# Mutations at the interface of a minibinder and a LysR substrate-binding domain

Target, a LysR substrate-binding domain-containing protein from Pasteurellaceae: MVNEQIDVGFRFGMPDDNRLIIRQVGLVEDCIVASPTLLERCGTPENWQDLKNYPLSALFNPNTGRAYTWYLSHKTQFIPPRPKFTATCIADELTAVRQAQTIAFLPRFLCAPYLKSGELVELFPEFARKQWTAYVYRPYRNVTHPRVKIVFDWLVESIEALLREKK

Starting design, a 64-residue minibinder: MDDDDARFGEIVIRIKRSSGDIKNLPPLLETGLPRALLSNPSVVVVRDEDAGVEIEFEYRRASR

This is the structural model for those sequences.
């Protein structure tokens, strides 16, 4: 039984389905973010190794049953050892960090407005972050559906612009 | 190789209705996409009833 129709999708990592038309739309990296309010209350970590002593959020990885790794760089990995909470989606981590509850490791494109405004600050920006490839995709079909093409093209352009904004 | 380490999930878009002018799709996408990027495991639906357009965004976890 087919569960649902997908017209267009956006994801990190190459889709594992060879019946798709796929467009690589850019590179994404994560950043370590905190509110100035939290840092005033808890102090600012001097080294990345000090992060374990701060209130952190983690993100549940359903593929492994564990928290996602913070890839601080291609060589440096960190897993929050005692997170204040473990979220099931990134939006909840963003909410908590904006409310000065945690330090979080979040996609830069989601943090960008708050980094620009100063509502959030980036910790350890000198690290060369591990980057992930982002893709927009649509099902291959024998007949071109104009509305699907319009949505696909719009999404490609919009995500490319979103990911390029930080350069 | 191991793409299941991606932290951000997946946004799936379904065009539920598009009987109207296709020029009305981009404004709805512009409204819906930011909401979907921030939604906690949910479905966001945006509509223009006069234009006969309805778009569904689903934020899915990167698993499976």
């Amino acid at each position: 039984m087919v569960n649902e129709q997908i017209d267009v999708g956006f994801r990190f990592g190459m889709p594992d389905d060879n019946r798709l038309i796929i467009r690589q739309v850019g590179l994404v990296e994560d950043c370590i973010v905190a509110s100035p309010t939290l840092l005033e209350r808890c102090g600012t970590p001097e080294n990345w190794q000090d992060l374990k002593n701060y209130p952190l959020s983690a993100l549940f990885n359903p593929n492994t049953g564990r928290a996602y790794t913070w890839y601080l760089s291609h060589k440096t990995q960190f897993i929050p050892p005692r997170p204040k909470f473990t979220a099931t989606c990134i939006a909840d981590e963003l909410t908590a960090v904006r409310q000065a509850q945690t330090i979080a490791f979040l996609p830069r494109f989601l943090c960008a407005p708050y980094l620009k405004s100063g509502e959030l600050v980036e910790l350890f920006p000198e690290f060369a972050r591990k980057q992930w490839t982002a893709y927009v995709y649509r099902p291959y079909r024998n007949v071109t559906h104009p509305r699907v093409k319009i949505v696909f093209d719009w999404l490609v352009e919009s995500i490319e612009a979103l990911l390029r904004e930080k350069k | 190789m191991d793409d299941d380490d991606a932290r951000f999930g997946e946004i799936v878009i379904r065009i539920k209705r598009s009987s109207g002018d296709i020029k009305n799709l981009p404004p709805l996408l512009e409204t819906g996409l930011p909401r979907a990027l921030l939604s906690n495991p949910s479905v966001v639906v945006v509509r223009d009833e006069d234009a006969g357009v309805e778009i569904e965004f689903e934020y899915r976890r990167a698993s499976r």

In the starting model, the binder's first strand paired with the target's backbone at Asp7, Val8 and Phe10. The N-terminal loop before it lay near target Phe12 and Phe105, while the binder's helix covered target Ile150, Val151, Trp154 and Leu155. All structures and effects described here come from prediction, and real binding may differ. Each candidate was made from, and compared with, the working design, meaning the best found up to that point.

## The N-terminal loop, strand and helix

Candidate 1 combined A6H and A62P. Binder Ala6 had rested against target Phe12, and Ala62 had only grazed target Asn63 and Tyr68. The candidate ranked higher and became the working design. His6 kept the Phe12 contact, reached target Trp132 and hydrogen-bonded to target Asp30, while binder Asp5 gained a salt bridge to target Arg11. Pro62 remained peripheral. Histidine's polar ring plausibly suited this mixed aromatic and acidic patch, although the two mutations were not separated.

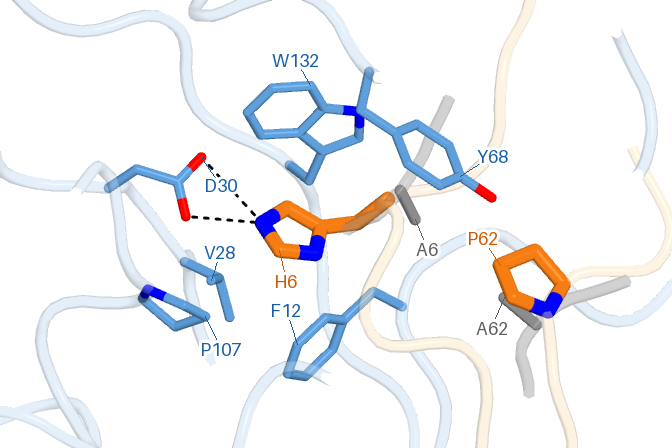
A6H and A62P with target Phe12, Asp30, Tyr68 and Trp132; old side chains are gray, new ones orange and target residues blue. These views use one predicted model apiece and draw its polar contacts as dashes; some don't hold up in repeat predictions, and the text doesn't count them.

Candidate 2 introduced L37F in the helix, where the leucine had lightly touched target Phe10, Phe109 and Leu110. Predicted binding was weaker. The phenylalanine pressed against all of these and target Leu162, so added hydrophobic contact brought no benefit. The contacts did not explain the decline.

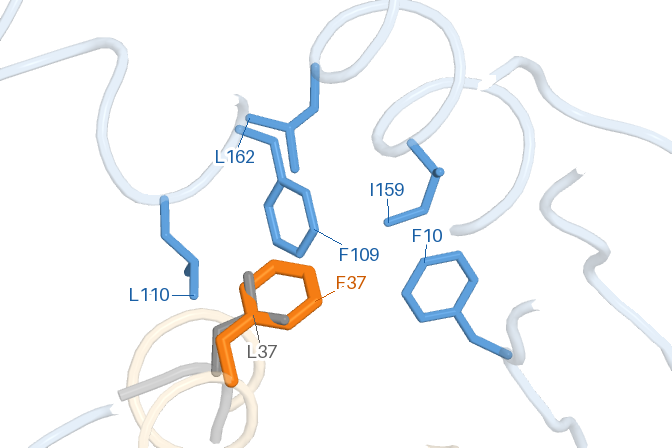
L37F with target Phe10, Phe109, Leu110 and Leu162.

Candidate 3 shortened two side chains with I11A and I22V. Binder Ile11 had paired with target Phe10 through the backbone, and Ile22 had lain against target Arg147 and Ile150. This design ranked far lower. The smaller residues retained those contacts, but the binder shifted and lost its links to target Arg11 and Asp30. The missing bulk may have supported the binder's own fold.

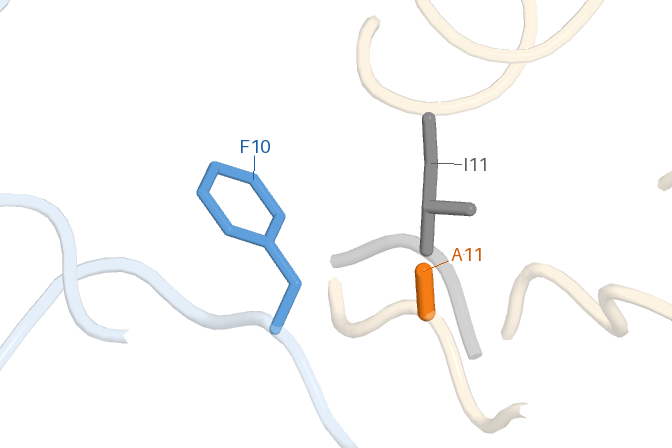
I11A with target Phe10.

Candidate 4 paired the reversion H6A with V12I. Binder His6 had contacted target Phe12, Asp30 and Trp132, and Val12 had touched target Ile6. The ranking fell. Ile12 kept the same partner, whereas Ala6 retained the aromatic contacts but lost Asp30, and the salt bridges from binder Asp5 and Arg7 to target Arg11 and Asp30 disappeared. Together with candidate 1, this suggested a role for histidine without isolating it.

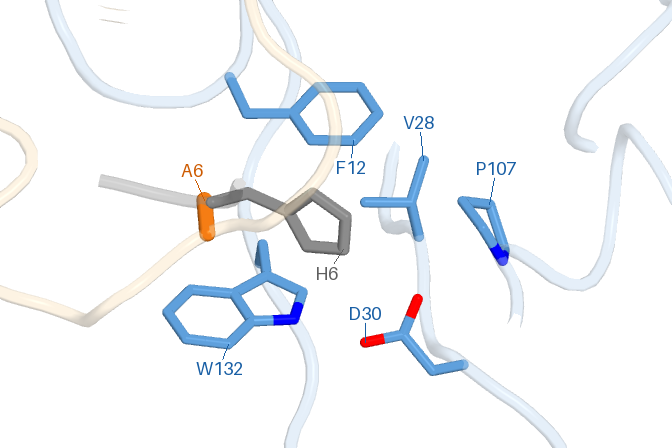
H6A with target Phe12, Asp30 and Trp132.

## The ends of the helix

Candidate 5 carried L38Y. Near the helix's C-terminal end, binder Leu38 had made only glancing contact with target Ala91, Leu94 and Leu110. Predicted binding was stronger, and Tyr38 entered the working design. It settled against Leu110 and hydrogen-bonded to the backbone of target Phe109. Tyrosine probably fitted because it could both cover a hydrophobic surface and reach a backbone polar group.

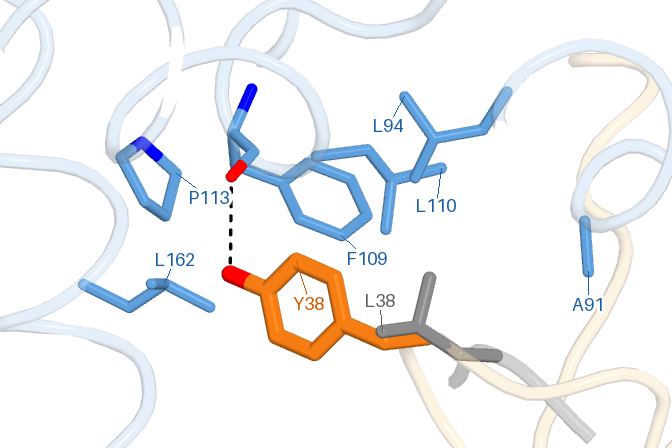
L38Y with target Ala91, Leu94, Phe109 and Leu110.

In candidate 6, R35L replaced an arginine with no persistent target contact, and Y38F removed the hydroxyl from the tyrosine engaging target Phe109 and Leu110. The pair ranked much lower. Leu35 found no partner, and Phe38 kept Leu110 without the hydrogen bond. Contacts with target Arg11 and Asp30 were also lost. The missing hydroxyl was a plausible cause, but R35L could have contributed.

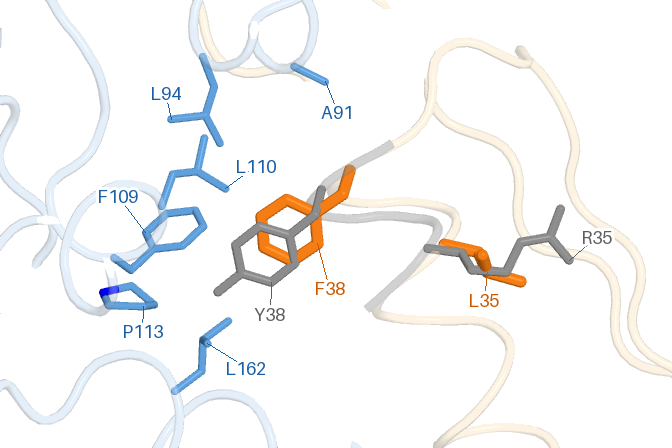
Y38F and R35L with target Phe109 and Leu110.

Candidate 7 changed the same tyrosine alone, with Y38S putting a small polar residue at the position facing target Phe109 and Leu110. Predicted binding weakened. Ser38 merely brushed target Ala91 and made neither of the tyrosine's interactions. A hydroxyl was apparently insufficient without the ring's reach and bulk.

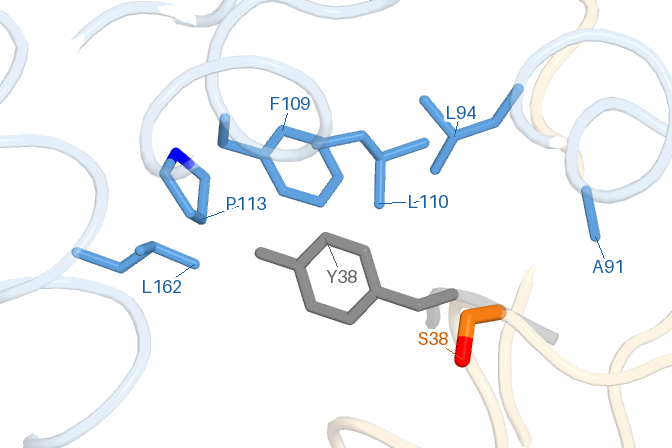
Y38S with target Ala91, Phe109 and Leu110.

At the other end of the helix, candidate 8 introduced I22Y, where the isoleucine had met target Pro146, Arg147 and Ile150. The ranking was essentially unchanged, and Ile22 was retained. Tyr22 added target His145, but binder Ser18 lost its hydrogen bond to Arg147 and Pro26 lost contact with Ile150. Gains and losses may have cancelled.

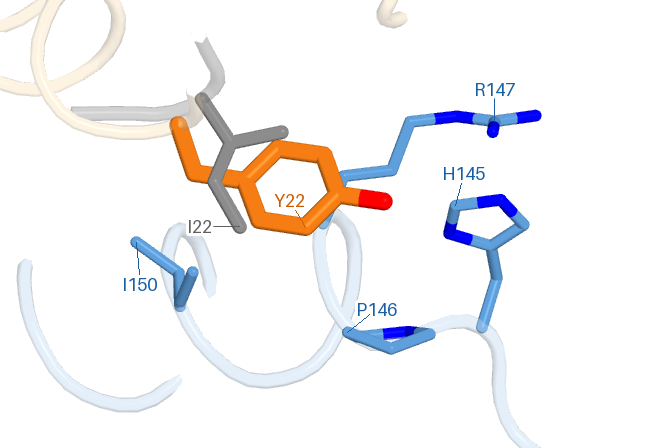
I22Y with target His145, Pro146, Arg147 and Ile150.

## The loops and the surface around target Phe12

Candidate 9 combined H6F and N40G. Binder His6 had sat among target Phe12, Pro107 and Trp132 while bonding to Asp30, and Asn40 had skimmed target Cys89 and Ala91. Predicted binding was much weaker. The binder moved, Phe6 kept only Phe12 and Trp132, and Gly40 stayed marginal. Phenylalanine's inability to hydrogen-bond to Asp30 offered a likely reason, although the glycine's share was unknown.

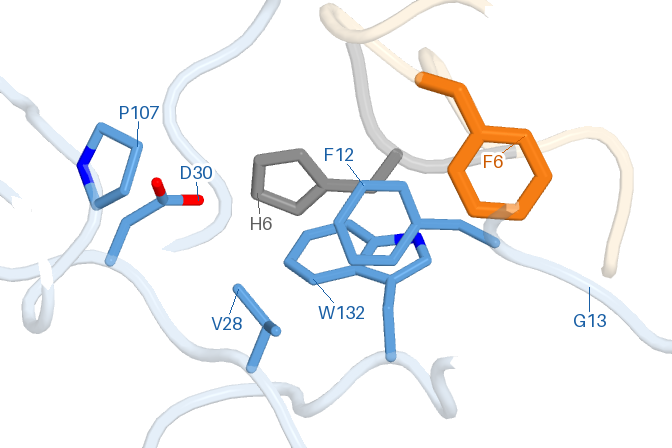
H6F with target Phe12, Asp30, Pro107 and Trp132.

Candidate 10 carried D5R and S63R. Binder Asp5 had formed the salt bridge with target Arg11, whereas Ser63 had scarcely reached target Asn63. The ranking dropped sharply. Arg5 only grazed target Trp132, Arg63 had no lasting contact, and binder Glu10 also lost its salt bridge to Arg11. Placing a positive charge beside that arginine was probably unfavorable, though D5R was not tested alone.

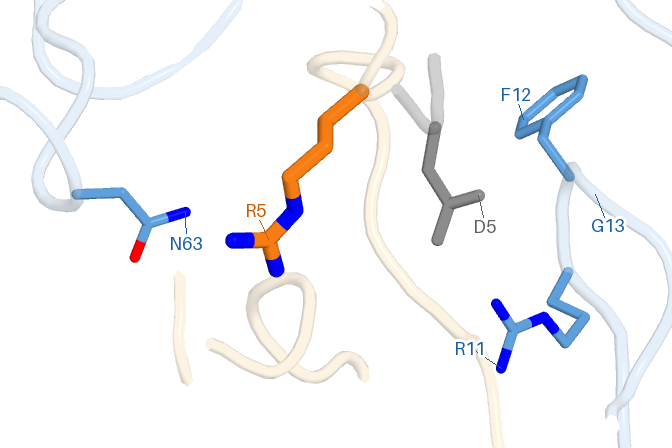
D5R with target Arg11, Phe12, Gly13 and Asn63.

Candidate 11 introduced G9I just before the binder's first strand, where the glycine had lain loosely beside target Phe10, Arg11 and Phe12. It ranked lower. Ile9 contacted target Phe12, Ile90 and Phe109 and formed a backbone hydrogen bond with Phe12. However, binder His6 lost its packing against Phe12 and Asp30, and Asp5 lost Arg11. The branched side chain seemed to gain its contacts by rearranging the neighboring loop.

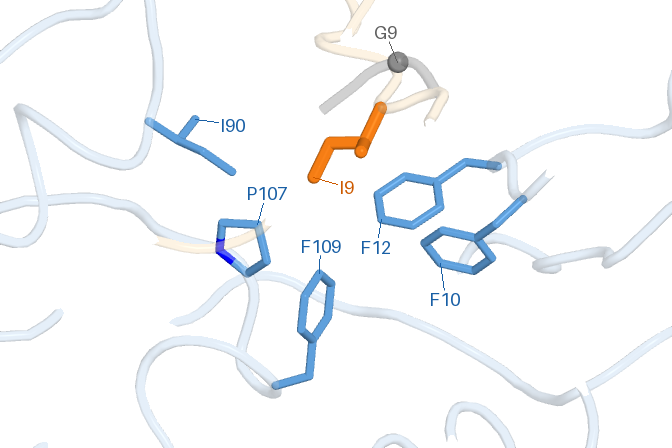
G9I with target Phe10, Phe12, Ile90 and Phe109.

Candidate 12 joined R7L with E30Y. Binder Arg7 had lain along target Leu59, Tyr68 and Phe105, hydrogen-bonding to the Phe105 backbone and forming a salt bridge with target Asp30. Binder Glu30, in the helix, had leaned on target Trp154. The result was far weaker predicted binding. Leu7 touched only target Phe105 and Pro107, with no polar bonds, and Tyr30 made no stable contact. Either loss could have been responsible.

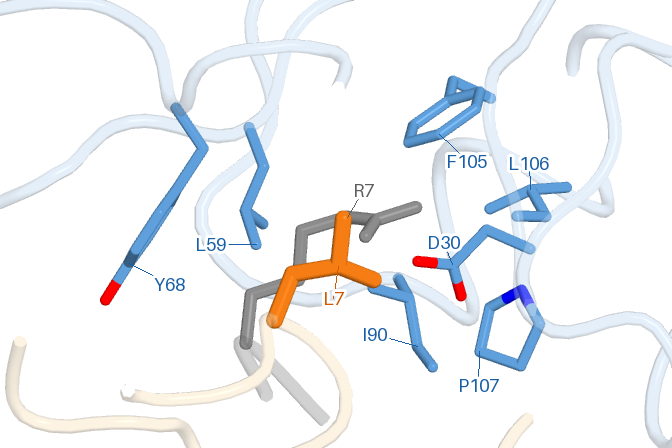
R7L with target Asp30, Leu59, Tyr68, Phe105 and Pro107.

Candidate 13 made the mutations D4S and S19D. Binder Asp4 had just reached target Trp132, and Ser19 had no regular partner. This candidate ranked higher, and both mutations were carried forward. Ser4 lightly touched target Phe12, Gly13 and Trp132, while Asp19 remained out of contact. Elsewhere, binder Leu37 met target Phe10, and Asn40 hydrogen-bonded to the backbone of target Ala91. Any benefit appeared indirect and could not be assigned to either mutation.

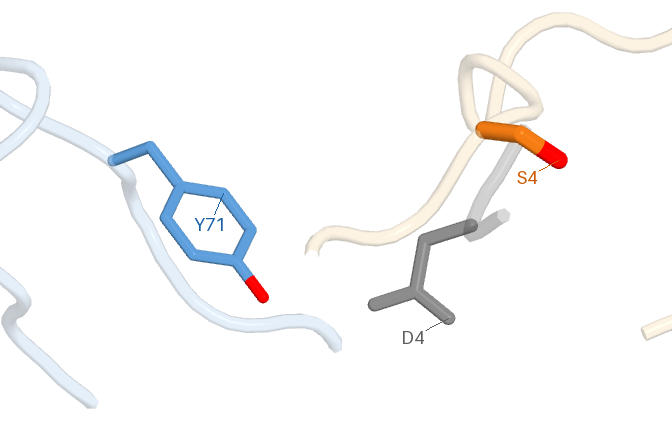
D4S with target Tyr71.

## The helix face and the region near target Thr88

Candidate 14 combined L29F with Y38F. Binder Leu29 had lain against target Val151 and Trp154, and Tyr38 had engaged target Phe109 and Leu110. The design ranked far lower. In a shifted pose, Phe29 had no consistent contact, while Phe38 lay among target Ile90, Pro107, Phe109 and Leu110 and made backbone hydrogen bonds with Ile90 and Ala91. The ring at position 29 may have fitted poorly, but Y38F had also accompanied the decline in candidate 6.

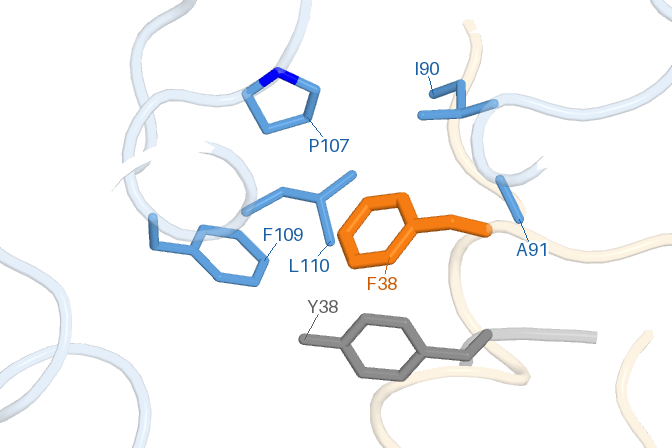
Y38F with target Ile90, Ala91, Pro107, Phe109 and Leu110, the old binder superimposed on the new pose.

Candidate 15 paired P26L with N40G. Binder Pro26 had touched target Ile150 and Trp154, and Asn40 had contacted target Cys89 and hydrogen-bonded to Ala91. Predicted binding was about the same, so neither mutation was kept. Leu26 preserved the proline's contacts, Gly40 lost the hydrogen bond, and binder Tyr38 switched its backbone partner from target Phe109 to Leu110. Unless the effects offset each other, Asn40 was dispensable, which pointed toward H6F as the larger problem in candidate 9.

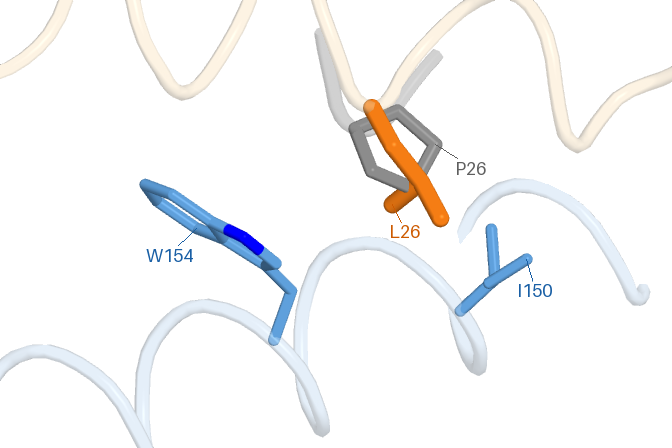
P26L with target Ile150 and Trp154.

Candidate 16 contained L33F and N40S. Binder Leu33 had rested on target Trp154 and Leu155, with Asn40 beside target Cys89 and Ala91. Predicted binding fell steeply. The pose changed, with Phe33 keeping Leu155 but exchanging Trp154 for target Phe10 and Phe109, and Ser40 only brushing target Thr88. Links to target Arg11 and Asp30 broke. Since position 40 had seemed tolerant, the bulkier residue at 33 was the likelier cause.

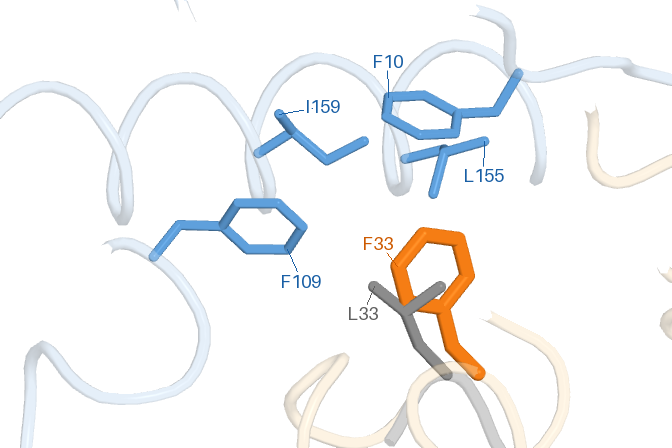
L33F with target Phe10, Phe109 and Leu155, the old binder superimposed on the new pose.

Candidate 17 introduced R61F near the binder's C-terminus, where the arginine had contacted target Thr88 and hydrogen-bonded to its backbone. This single mutation ranked much lower. Phe61 instead lay against target Pro62 and formed a backbone hydrogen bond to target Asn63, while both salt bridges to target Arg11 vanished. The long, polar arginine may have held the tail in a position compatible with the rest of the interface.

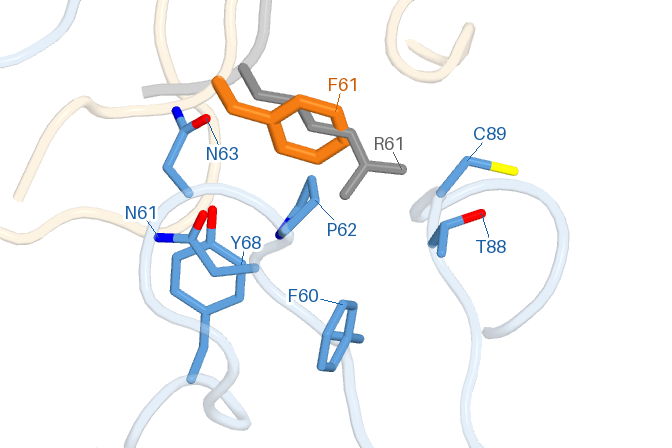
R61F with target Pro62, Asn63 and Thr88.

## The interface as a whole

Candidate 13 was the best design overall. With D4S, A6H, S19D, L38Y and A62P, it ranked far above the starting design, and its interface was predicted with confidence.

Final design: MDDSDHRFGEIVIRIKRSDGDIKNLPPLLETGLPRALYSNPSVVVVRDEDAGVEIEFEYRRPSR

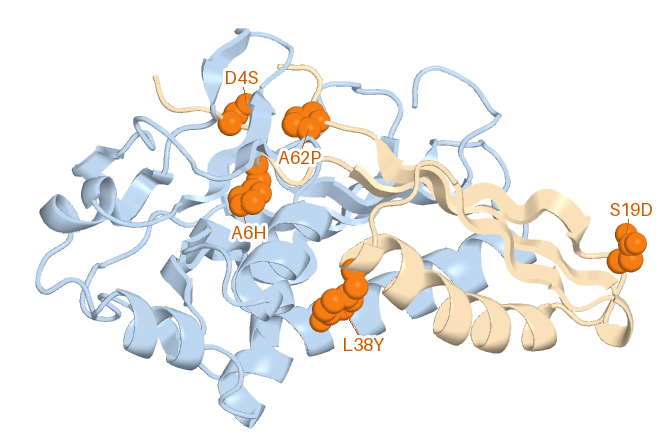
The final complex, with the target pale blue, the binder pale orange and side chains that differ from the start as orange spheres.

The predictions favored a binder whose strand, at positions 11 to 15, paired with target Asp7, Val8 and Phe10, beside a helix presenting aliphatic side chains to target Ile150, Val151, Trp154 and Leu155. The best design kept Ile11, Ile22 and leucines at 29, 33 and 37. Phenylalanine at 37 was unfavorable, as were paired mutations that placed it at 29 or 33 or shortened both isoleucines. Positions 22, 26 and 40 each tolerated a substitution.

Around this core, the models preferred side chains that combined packing with a polar bond: His6 and Arg7 near target Asp30, Tyr38 against target Phe109 and Leu110, and Arg61 at target Thr88. They also favored acidic residues at binder positions 5 and 10 facing target Arg11, and glycine over isoleucine at 9. Evidence from single mutations was clearest at positions 9, 37, 38 and 61.

The changes to avoid, according to these predictions, were replacing those polar anchors with purely hydrophobic residues, putting positive charge next to target Arg11, and adding bulk that displaced the N-terminal loop. Many lower-ranked candidates lost contacts with target Arg11 and Asp30, even after distant mutations, so new local contacts were best judged alongside what happened to that loop.